# Reading an antibody interface on a NIL domain protein

An aspartate sits on a helix of our target, a NIL domain-containing protein from an Armatimonadota bacterium, with two arginines nearby. The site runs from this charged patch across small and aliphatic side chains to a strand and the loop beyond it.

Target sequence, possibly one domain of the protein: MRTISELYTLSFSQAMYDTPLVTPLAKRFRLEVVIRRAMLSDAGGTMEVRLTGSPEEIGRAIADLSTTGVNVVGPVADTINETNDGEPRPAYIGRGT

Starting binder, an antibody Fv: VH: QVQLVQSGAEVKKPGESVKVSCKASGYSLSYSPAHWVRQAPGQGLEWMGWIYIYRDKTQYNEKFKGRVTITADKSTSTAYMELSSLRSEDTAVYYCARRVVALDYWGQGTTVTVSS VL: DIQMTQSPSSLSASVGDRVTITCKASQNINKALAWYQQKPGKAPKLLISSASRLQSGVPSRFSGSGSGTDFTLTISSLQPEDFATYFCQQYFGAEFTFGQGTKVEIK

Predicted starting complex, target first:
């Protein structure tokens, strides 16, 4: 079973601030969740999350989020000005480098 | 390999009810919402509602105001849509569809004809 | 609820033409927009989700753009098999709505 990593933007209203969003995904589905960015204000919140797991598990998690009042956009393009503060990208887009 | 297979065409009279089935295979029906969408002849697509077994949750288009009931049977991997108090305007092709981000897999459609 | 208005309602184009279909939402829907293709007698087929994400198996001549209220589906080089009706659909609100459709005729 292939493991992939995808980036999603989550948007939600202030009413969702007391609803756990990230922890349930990691508990309910076989995937890792990394918050890349988060912005919360009186007008609502956004989160950029990276989901790592099988394509099917990521899909299940995204479908689940869509039933909770969270707006999901993605997968979105990763920021490419990565330089290698870390490792070369795996072949997530099918490129050898 | 994801497949949604719907029940056969139906002919109904005004005032009757219809129940359309949608059997899912190649994925777990429990973990993706099942949606229902209809299309009247020569017309666009109209969303009716969804069921999400994992959270025991349904949502309906307010337009149908209690005439639509969406259910599912986990043991048979089948979703159902029942539309009651049928009118001639309910003549349409009824589709089920799976949602992940958008509606990525659709059933073949079930034609329901309501005529007097 | 959120209304989706497509234009044009129909168009005729030749094989190889660049075709552009637009979709306007009655309120900001961010990027919660999908495009579907439907051929006569068939179920709709998802082409694009999240305004610009091409579904697996969909030819690269299809592309989507836009955010907020204004969205565009583009076919960069029209092929005979692209003869179909195209629908946009919002999934931002609690109730989903579709545009009225755009019929593309090859000629």

All structures and outcomes here are computed, with changes in binding judged from a model of each interface rather than measured. The prefixes H: and L: mark the binder's heavy and light chains, and residues without a prefix belong to the target. Numbering is sequential along each chain and follows no antibody convention.

At the start, the heavy chain faces the helix bearing Asp64, while the light chain covers Asn71 to Pro75. Each variant is built on, and compared with, the best design so far, which we call the baseline.

## 1. H:p.Ser28Pro and L:p.Phe92Trp

H:Ser28, in CDR-H1, only grazes Arg60, while L:Phe92, in CDR-L3, rests on Asn71. Changing them to proline and tryptophan yields a binder predicted to grip the target more firmly than the starting design.

H:Pro28 makes no lasting target contact. L:Trp92 lies against both Ser11 and Asn71, and its backbone hydrogen-bonds to Asn71. The larger ring plausibly covers more of the strand surface, though proline might also help by stiffening its loop, so neither gets sole credit. Both changes enter the baseline.

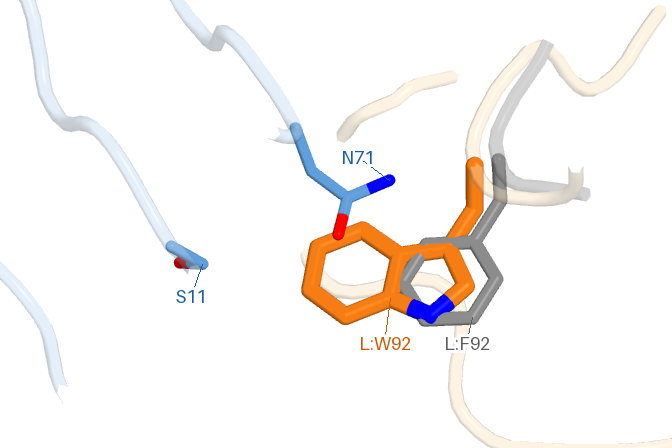
L:p.Phe92Trp beside Ser11 and Asn71, with the old side chain in gray, the new one in orange and target residues in blue. These views use one predicted model apiece and draw its polar contacts as dashes; some don't hold up in repeat predictions, and the text doesn't count them.

## 2. H:p.Tyr31Ser

H:Tyr31, in CDR-H1, lies against the helix residue Arg60. On this prediction, serine in its place would make binding weaker.

H:Ser31 still touches Arg60, but with far less surface. An aromatic ring can cover an arginine's long chain and flat guanidinium group, and losing that cover probably explains the cost. The baseline keeps tyrosine.

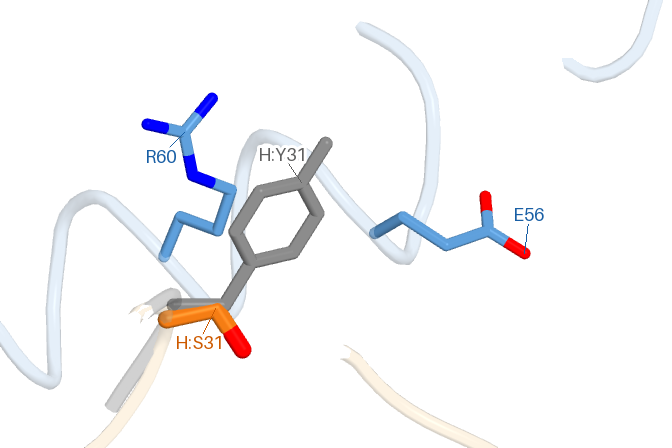
H:p.Tyr31Ser, shown with Glu56 and Arg60.

## 3. H:p.Tyr31Phe and H:p.Tyr54Ser

Here H:Tyr31, on Arg60, loses just its hydroxyl, while H:Tyr54, a CDR-H2 residue resting on Phe29, shrinks to serine. Modelled binding holds steady against the baseline.

H:Phe31 meets Glu56 as well as Arg60, H:Ser54 loses steady contact, and H:Arg55 gains a contact with Thr68. The ring seems to matter more than the hydroxyl at H:31, although the two changes could offset each other. Neither is carried forward.

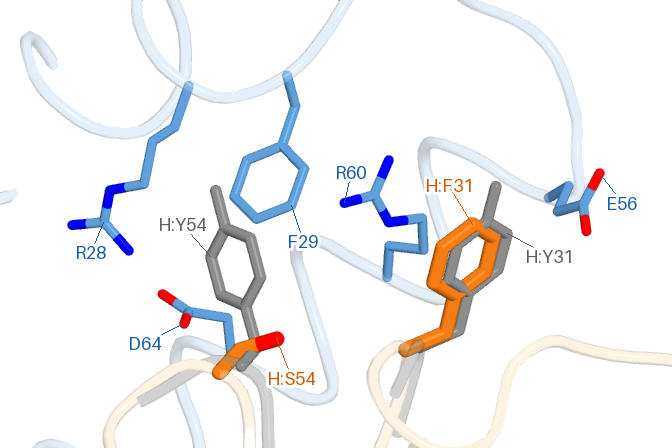
H:p.Tyr31Phe and H:p.Tyr54Ser, shown with Arg28, Phe29, Glu56, Arg60 and Asp64.

## 4. L:p.Tyr91Phe

L:Tyr91, in CDR-L3, brushes the strand residues Asn71 and Val72. The change to phenylalanine is predicted to be favorable for binding.

L:Phe91 settles against Val73 and hydrogen-bonds to Asn71 through its backbone, while L:Lys31 draws back from Val73. A buried hydroxyl is costly unless it finds a partner, so removing it may let the ring sit closer to this nonpolar patch. This variant becomes the baseline.

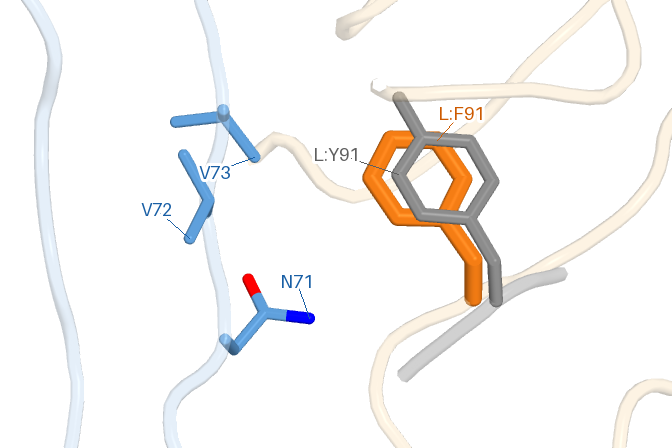
L:p.Tyr91Phe, shown with Asn71, Val72 and Val73.

## 5. H:p.Tyr54His and H:p.Val100Ala

In the current baseline, H:Tyr54 leans on Arg28, and H:Val100, in CDR-H3, sits against Gly59 and Ile62. With histidine and alanine in their places, the variant behaves in the model as a compromised binder.

H:His54 only skims Arg28 and Asp64, H:Ala100 just reaches Ala63, and H:Pro33 loses its contact with Ala63. Glycine leaves room on a helix face that valine can fill better than alanine. Since serine at H:54 was tolerated earlier, the lost valine is the likelier cause, but it is not isolated. We keep neither change.

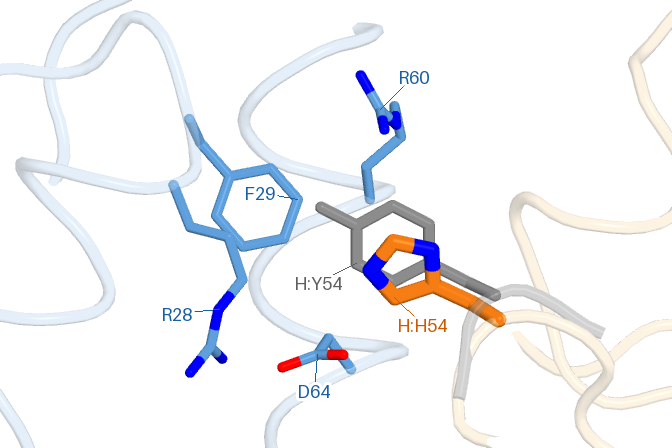
H:p.Tyr54His, shown with Arg28, Phe29, Arg60 and Asp64.

## 6. L:p.Gln27Lys and L:p.Gly93Pro

Neither L:Gln27 in CDR-L1 nor L:Gly93 in CDR-L3 touches the target consistently. With lysine and proline there, predicted binding is worse than that of the baseline.

L:Lys27 remains out of contact, while L:Pro93 reaches Gly69 and Asn71, so the contacts do not explain the loss. Proline may restrict a loop that needs glycine's flexibility, but the added charge cannot be excluded. The baseline stands.

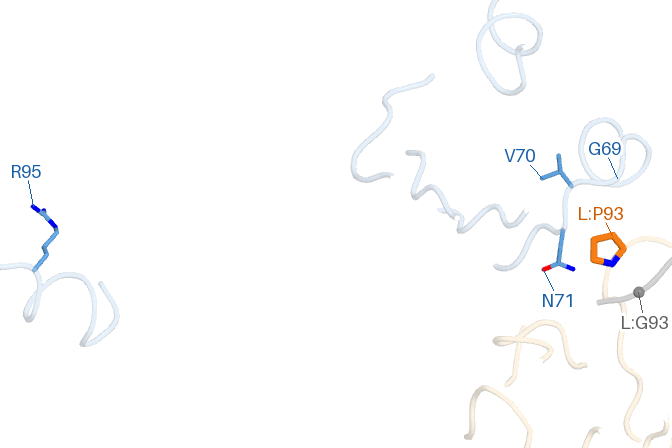
L:p.Gly93Pro, shown with Gly69, Val70, Asn71 and Arg95.

## 7. H:p.Tyr54Gln and L:p.Ser49Thr

H:Tyr54 rests on Arg28, and the framework residue L:Ser49 lightly touches Gly74. Glutamine and threonine yield a binder expected to grip about as firmly as the baseline.

H:Gln54 only grazes Arg28, and L:Thr49 stays at the fringe of Gly74. H:Arg55 trades its close packing on Asp64 for Thr68, and L:Phe91 slips off Val73. Again, a ring at H:54 appears dispensable. Neither change is adopted.

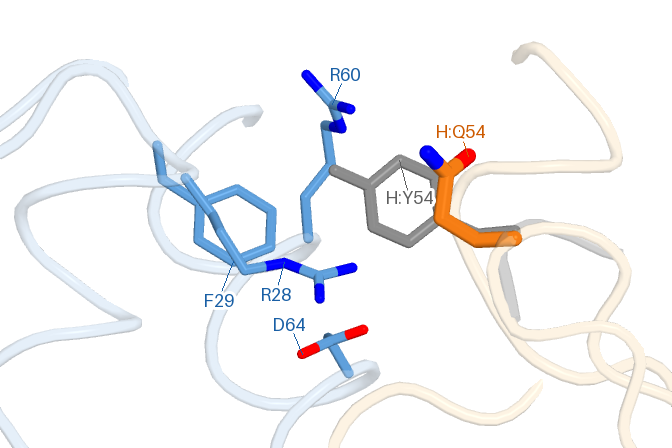
H:p.Tyr54Gln, shown with Arg28, Phe29, Arg60 and Asp64.

## 8. H:p.Tyr31Glu

This change replaces the ring of H:Tyr31, which covers Arg60, with a negative charge. On this prediction, it would make binding much weaker.

H:Glu31 does form a salt bridge with Arg60, but the whole binder shifts. New contacts include a hydrogen bond from H:Tyr52 to Arg28 and a salt bridge from L:Arg53 to Glu6. Meanwhile H:Val100 leaves Ile62, L:Ser50 leaves Val73, and L:Phe91 loses its backbone bond to Asn71. Ion pairs must pay for shedding water, and these apparently cannot replace the ring and the original fit. Tyrosine stays.

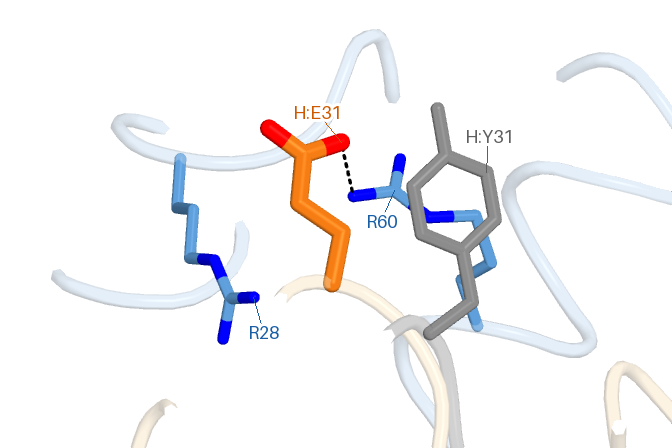
H:p.Tyr31Glu, shown with Arg28 and Arg60.

## 9. H:p.Tyr52Arg and L:p.Asn28Tyr

H:Tyr52, in CDR-H2, hydrogen-bonds to Asp64 and lies across Asp64 and Thr67. L:Asn28, in CDR-L1, has no stable contact. With arginine and tyrosine in these places, predicted binding deteriorates sharply against the baseline.

The model finds no reliable placement for the binder, so we cannot read new contacts. Arginine could in principle pair with Asp64, but may be unable to reproduce the fit of a rigid ring tipped with a hydroxyl. The light-chain change may also contribute, and both are dropped.

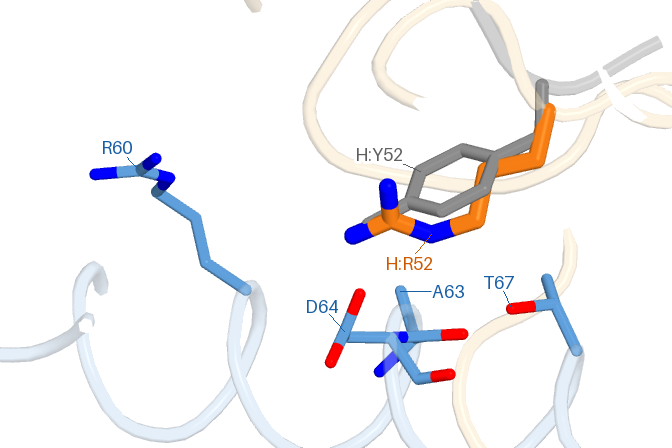
H:p.Tyr52Arg, shown with Arg60, Ala63, Asp64 and Thr67.

## 10. H:p.Tyr52Ile and H:p.Arg99Lys

H:Tyr52, on Asp64 and Thr67, now becomes isoleucine, and H:Arg99, which brushes Ala63 and Ser66 from CDR-H3, becomes lysine. The pair is computed to be strongly unfavorable for binding.

The orientation of the binder is again uncertain. Isoleucine offers neither a flat ring nor a hydrogen bond to Asp64, which is a plausible cause, although the lysine is not tested separately. The baseline is unchanged.

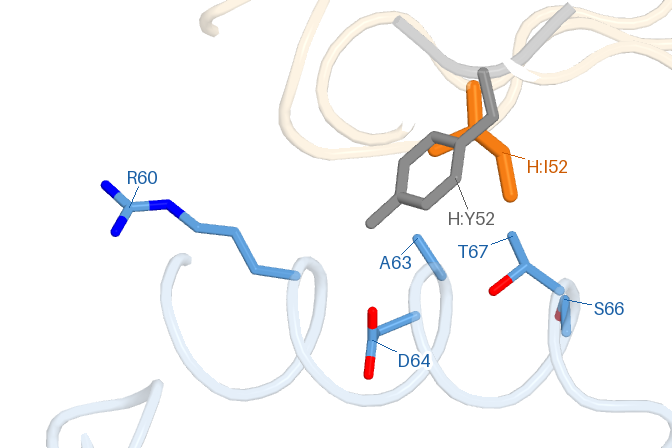
H:p.Tyr52Ile, shown with Arg60, Ala63, Asp64, Ser66 and Thr67.

## 11. L:p.Phe91Arg

L:Phe91 rests on Val73 and bonds to Asn71 through its backbone. With arginine here, the variant is predicted to behave as a poorer binder than the baseline.

L:Arg91 scarcely reaches Asn71. Contacts between L:Ser50 and Val73, H:Pro33 and Ala63, and H:Tyr54 and Arg28 also disappear. The heavy chain gains others, including a hydrogen bond from H:Arg99 to Ser66, without making up the loss. Together with the tyrosine comparison, this suggests that L:91 suits a wholly nonpolar ring. Phenylalanine stays.

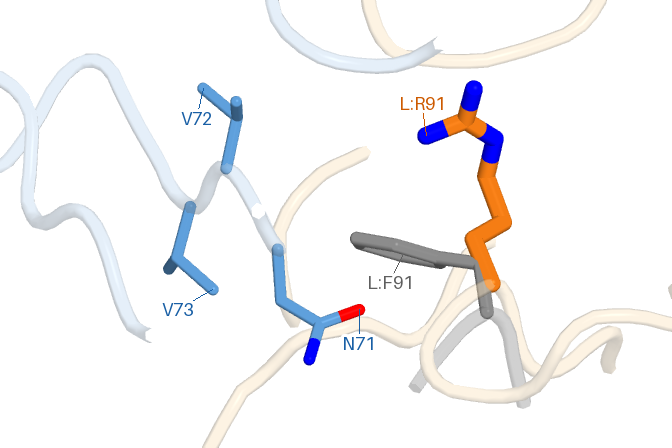
L:p.Phe91Arg, shown with Asn71, Val72 and Val73.

## 12. L:p.Ala32Tyr

L:Ala32, in CDR-L1, makes only glancing contact with Asn71 and Val73. After the change to tyrosine, modelled binding is far worse than that of the baseline.

L:Tyr32 itself looks well connected: it hydrogen-bonds to Ser11 and the Asn71 backbone, and covers Ser11 and Asn71 through Val73. However, L:Trp92 loses Ser11, L:Phe91 loses its bond to Asn71, and H:Tyr54 leaves Arg28. The new ring probably competes for surface that CDR-L3 already uses, so a change must be judged by its neighbors too. We retain alanine.

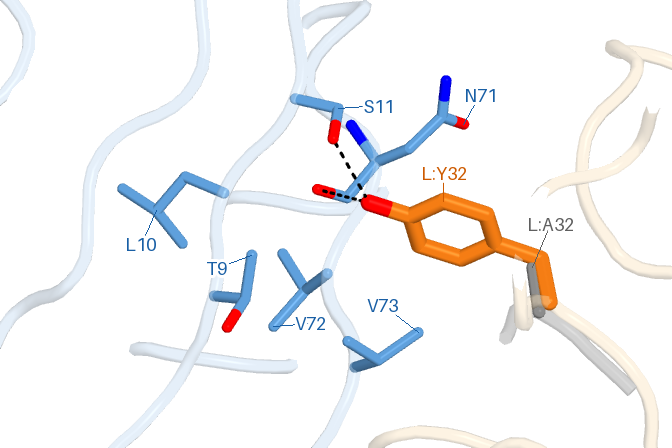
L:p.Ala32Tyr, shown with Thr9, Leu10, Ser11, Asn71, Val72 and Val73.

## 13. L:p.Lys31Arg

L:Lys31, in CDR-L1, now only skims Val73. Arginine yields a binder predicted to hold the target about as firmly as the baseline.

L:Arg31 brushes Thr9, Val73 and Val76 without settling on any of them. Exchanging one long, positive side chain for another probably matters little at the rim. The baseline keeps lysine.

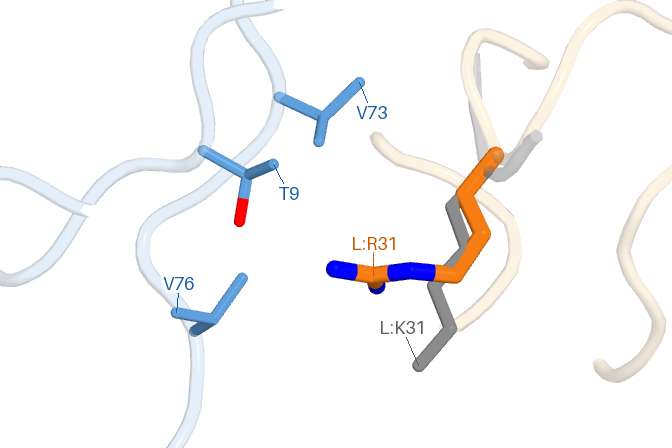
L:p.Lys31Arg, shown with Thr9, Val73 and Val76.

## 14. H:p.Arg55Leu and H:p.Val100Ile

H:Arg55, in CDR-H2, lies against Asp64 and forms a salt bridge with it, despite the like charge of nearby Arg28. H:Val100 sits on Gly59 and Ile62. On this prediction, leucine and isoleucine would make binding much weaker.

No dependable arrangement of the complex emerges. Leucine cannot supply the salt bridge, and isoleucine might crowd the helix, so either or both could be responsible. Neither is kept.

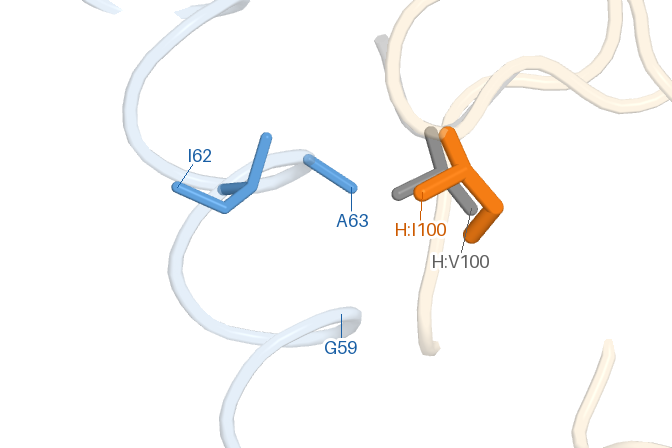
H:p.Val100Ile laid onto the baseline's pose, with Gly59, Ile62 and Ala63.

## 15. H:p.Tyr31Ser and H:p.Tyr52Phe

H:Tyr31, on Arg60, becomes serine, while H:Tyr52 loses the hydroxyl it offers Asp64. Computed binding falls far below the baseline.

The model cannot place this binder with confidence. Serine at H:31 alone was a milder setback on an earlier baseline and left a readable interface. That points to the H:Tyr52 hydroxyl as important, though the two losses may compound. Both tyrosines stay.

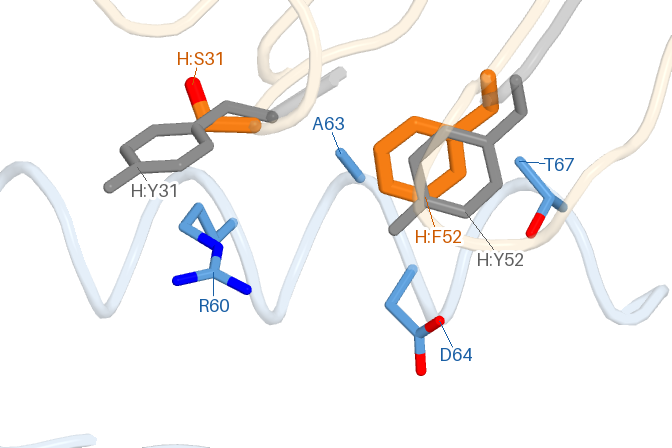
H:p.Tyr52Phe and H:p.Tyr31Ser, shown with Arg60, Ala63, Asp64 and Thr67.

## 16. H:p.Trp50Gln and L:p.Arg53Trp

H:Trp50, in CDR-H2, rests on Thr67, and L:Arg53, in CDR-L2, rests on Pro75. Substituting glutamine and tryptophan is predicted to be very unfavorable for binding.

H:Gln50 has no steady contact, while L:Trp53 covers Pro75 and Val76. H:Pro33 picks up Thr67, H:Tyr54 moves from Arg28 to Asp64, and L:Phe91 leaves Val73. Losing the broad indole against Thr67 is a reasonable explanation, but the new tryptophan could also disturb the fit. Both changes are discarded.

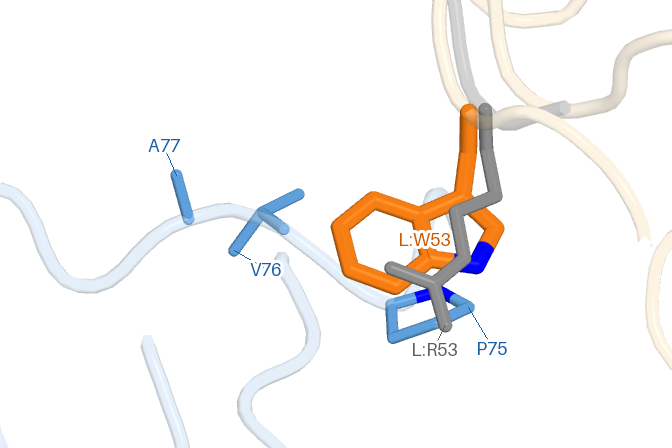
L:p.Arg53Trp, shown with Pro75, Val76 and Ala77.

## 17. H:p.Tyr52Glu and H:p.Arg55His

H:Tyr52 and H:Arg55 both engage Asp64, by hydrogen bond and salt bridge respectively. With glutamate and histidine, the variant behaves in the model as a severely compromised binder.

Its position on the target is unresolved. Glutamate would bring a like charge toward Asp64, and histidine is shorter than arginine and usually neutral, so both interactions are probably forfeited. The baseline stands.

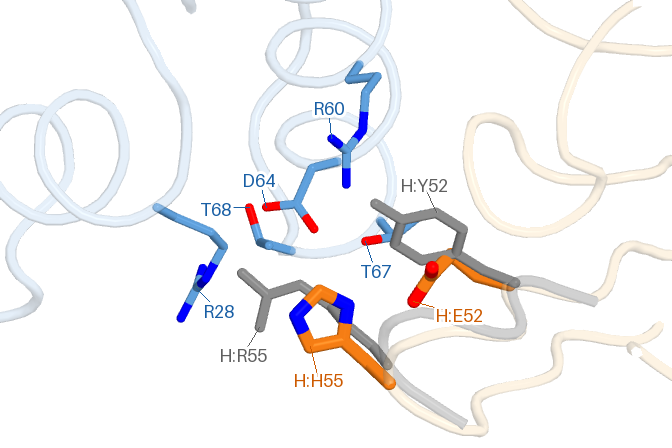
H:p.Arg55His and H:p.Tyr52Glu laid onto the baseline's pose, with Arg28, Arg60, Asp64, Thr67 and Thr68.

## 18. H:p.Arg55Trp and L:p.Arg53Trp

H:Arg55, paired with Asp64, and L:Arg53, lying on Pro75, both become tryptophan. Predicted binding is far worse than that of the baseline.

The model gives no trustworthy pose. Because the earlier variant with L:Trp53 still had one, suspicion falls on the lost salt bridge at H:55, though that remains an inference. Neither change is carried forward.

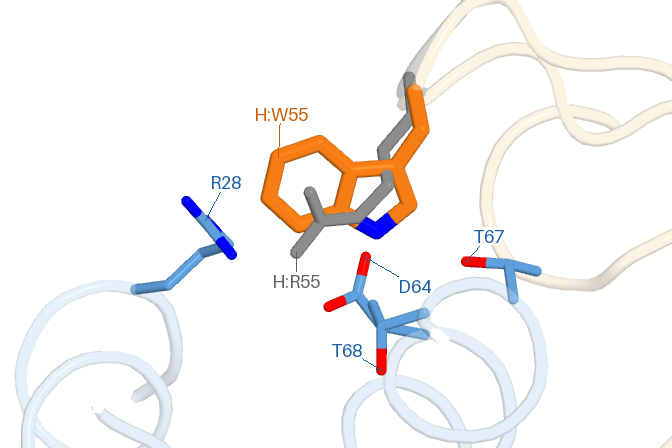
H:p.Arg55Trp laid onto the baseline's pose, with Arg28, Asp64, Thr67 and Thr68.

## The resulting design

The best design overall is variant 4, carrying H:p.Ser28Pro, L:p.Phe92Trp and L:p.Tyr91Phe. It is predicted to bind far better than the starting antibody, and its interface is modelled with confidence.

Its sequence: VH: QVQLVQSGAEVKKPGESVKVSCKASGYPLSYSPAHWVRQAPGQGLEWMGWIYIYRDKTQYNEKFKGRVTITADKSTSTAYMELSSLRSEDTAVYYCARRVVALDYWGQGTTVTVSS VL: DIQMTQSPSSLSASVGDRVTITCKASQNINKALAWYQQKPGKAPKLLISSASRLQSGVPSRFSGSGSGTDFTLTISSLQPEDFATYFCQQFWGAEFTFGQGTKVEIK

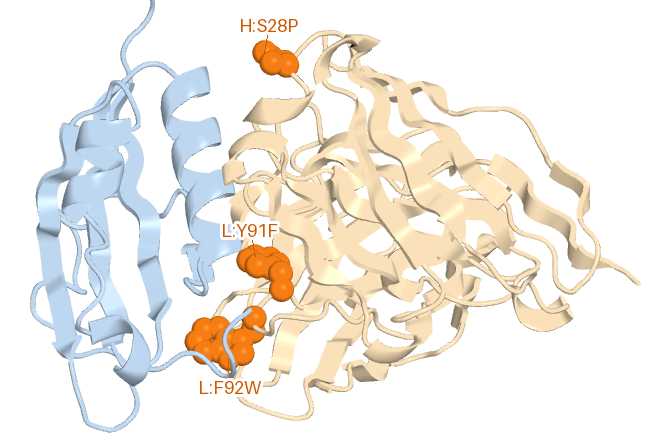
The whole final complex, with the target in pale blue, the binder in pale orange and the side chains that differ from the start as orange spheres.

## What this target wants

On the helix, the predictions favor meeting Asp64 with tyrosine at H:52 and arginine at H:55. Every variant replacing either loses a reliable pose, although each also carries another change. Around them, the models favor an aromatic ring at H:31 over Arg60 and, less conclusively, tryptophan at H:50 on Thr67 and valine at H:100 against Gly59 and Ile62.

On the strands, they favor phenylalanine at L:91 against Val73, probably tryptophan at L:92 across Ser11 and Asn71, and a small residue at L:32 that leaves both rings room. H:Lys57 and L:Ser50 hydrogen-bond to the backbones of Thr67 and Gly74, but are untested. H:54 appears tolerant, and L:31 accepts lysine or arginine.

The predictions argue against trading the rings at H:31 or L:91 for charges, adding bulk at L:32, and, tentatively, putting proline at L:93. A new contact is a poor bargain when it displaces those that already position the binder.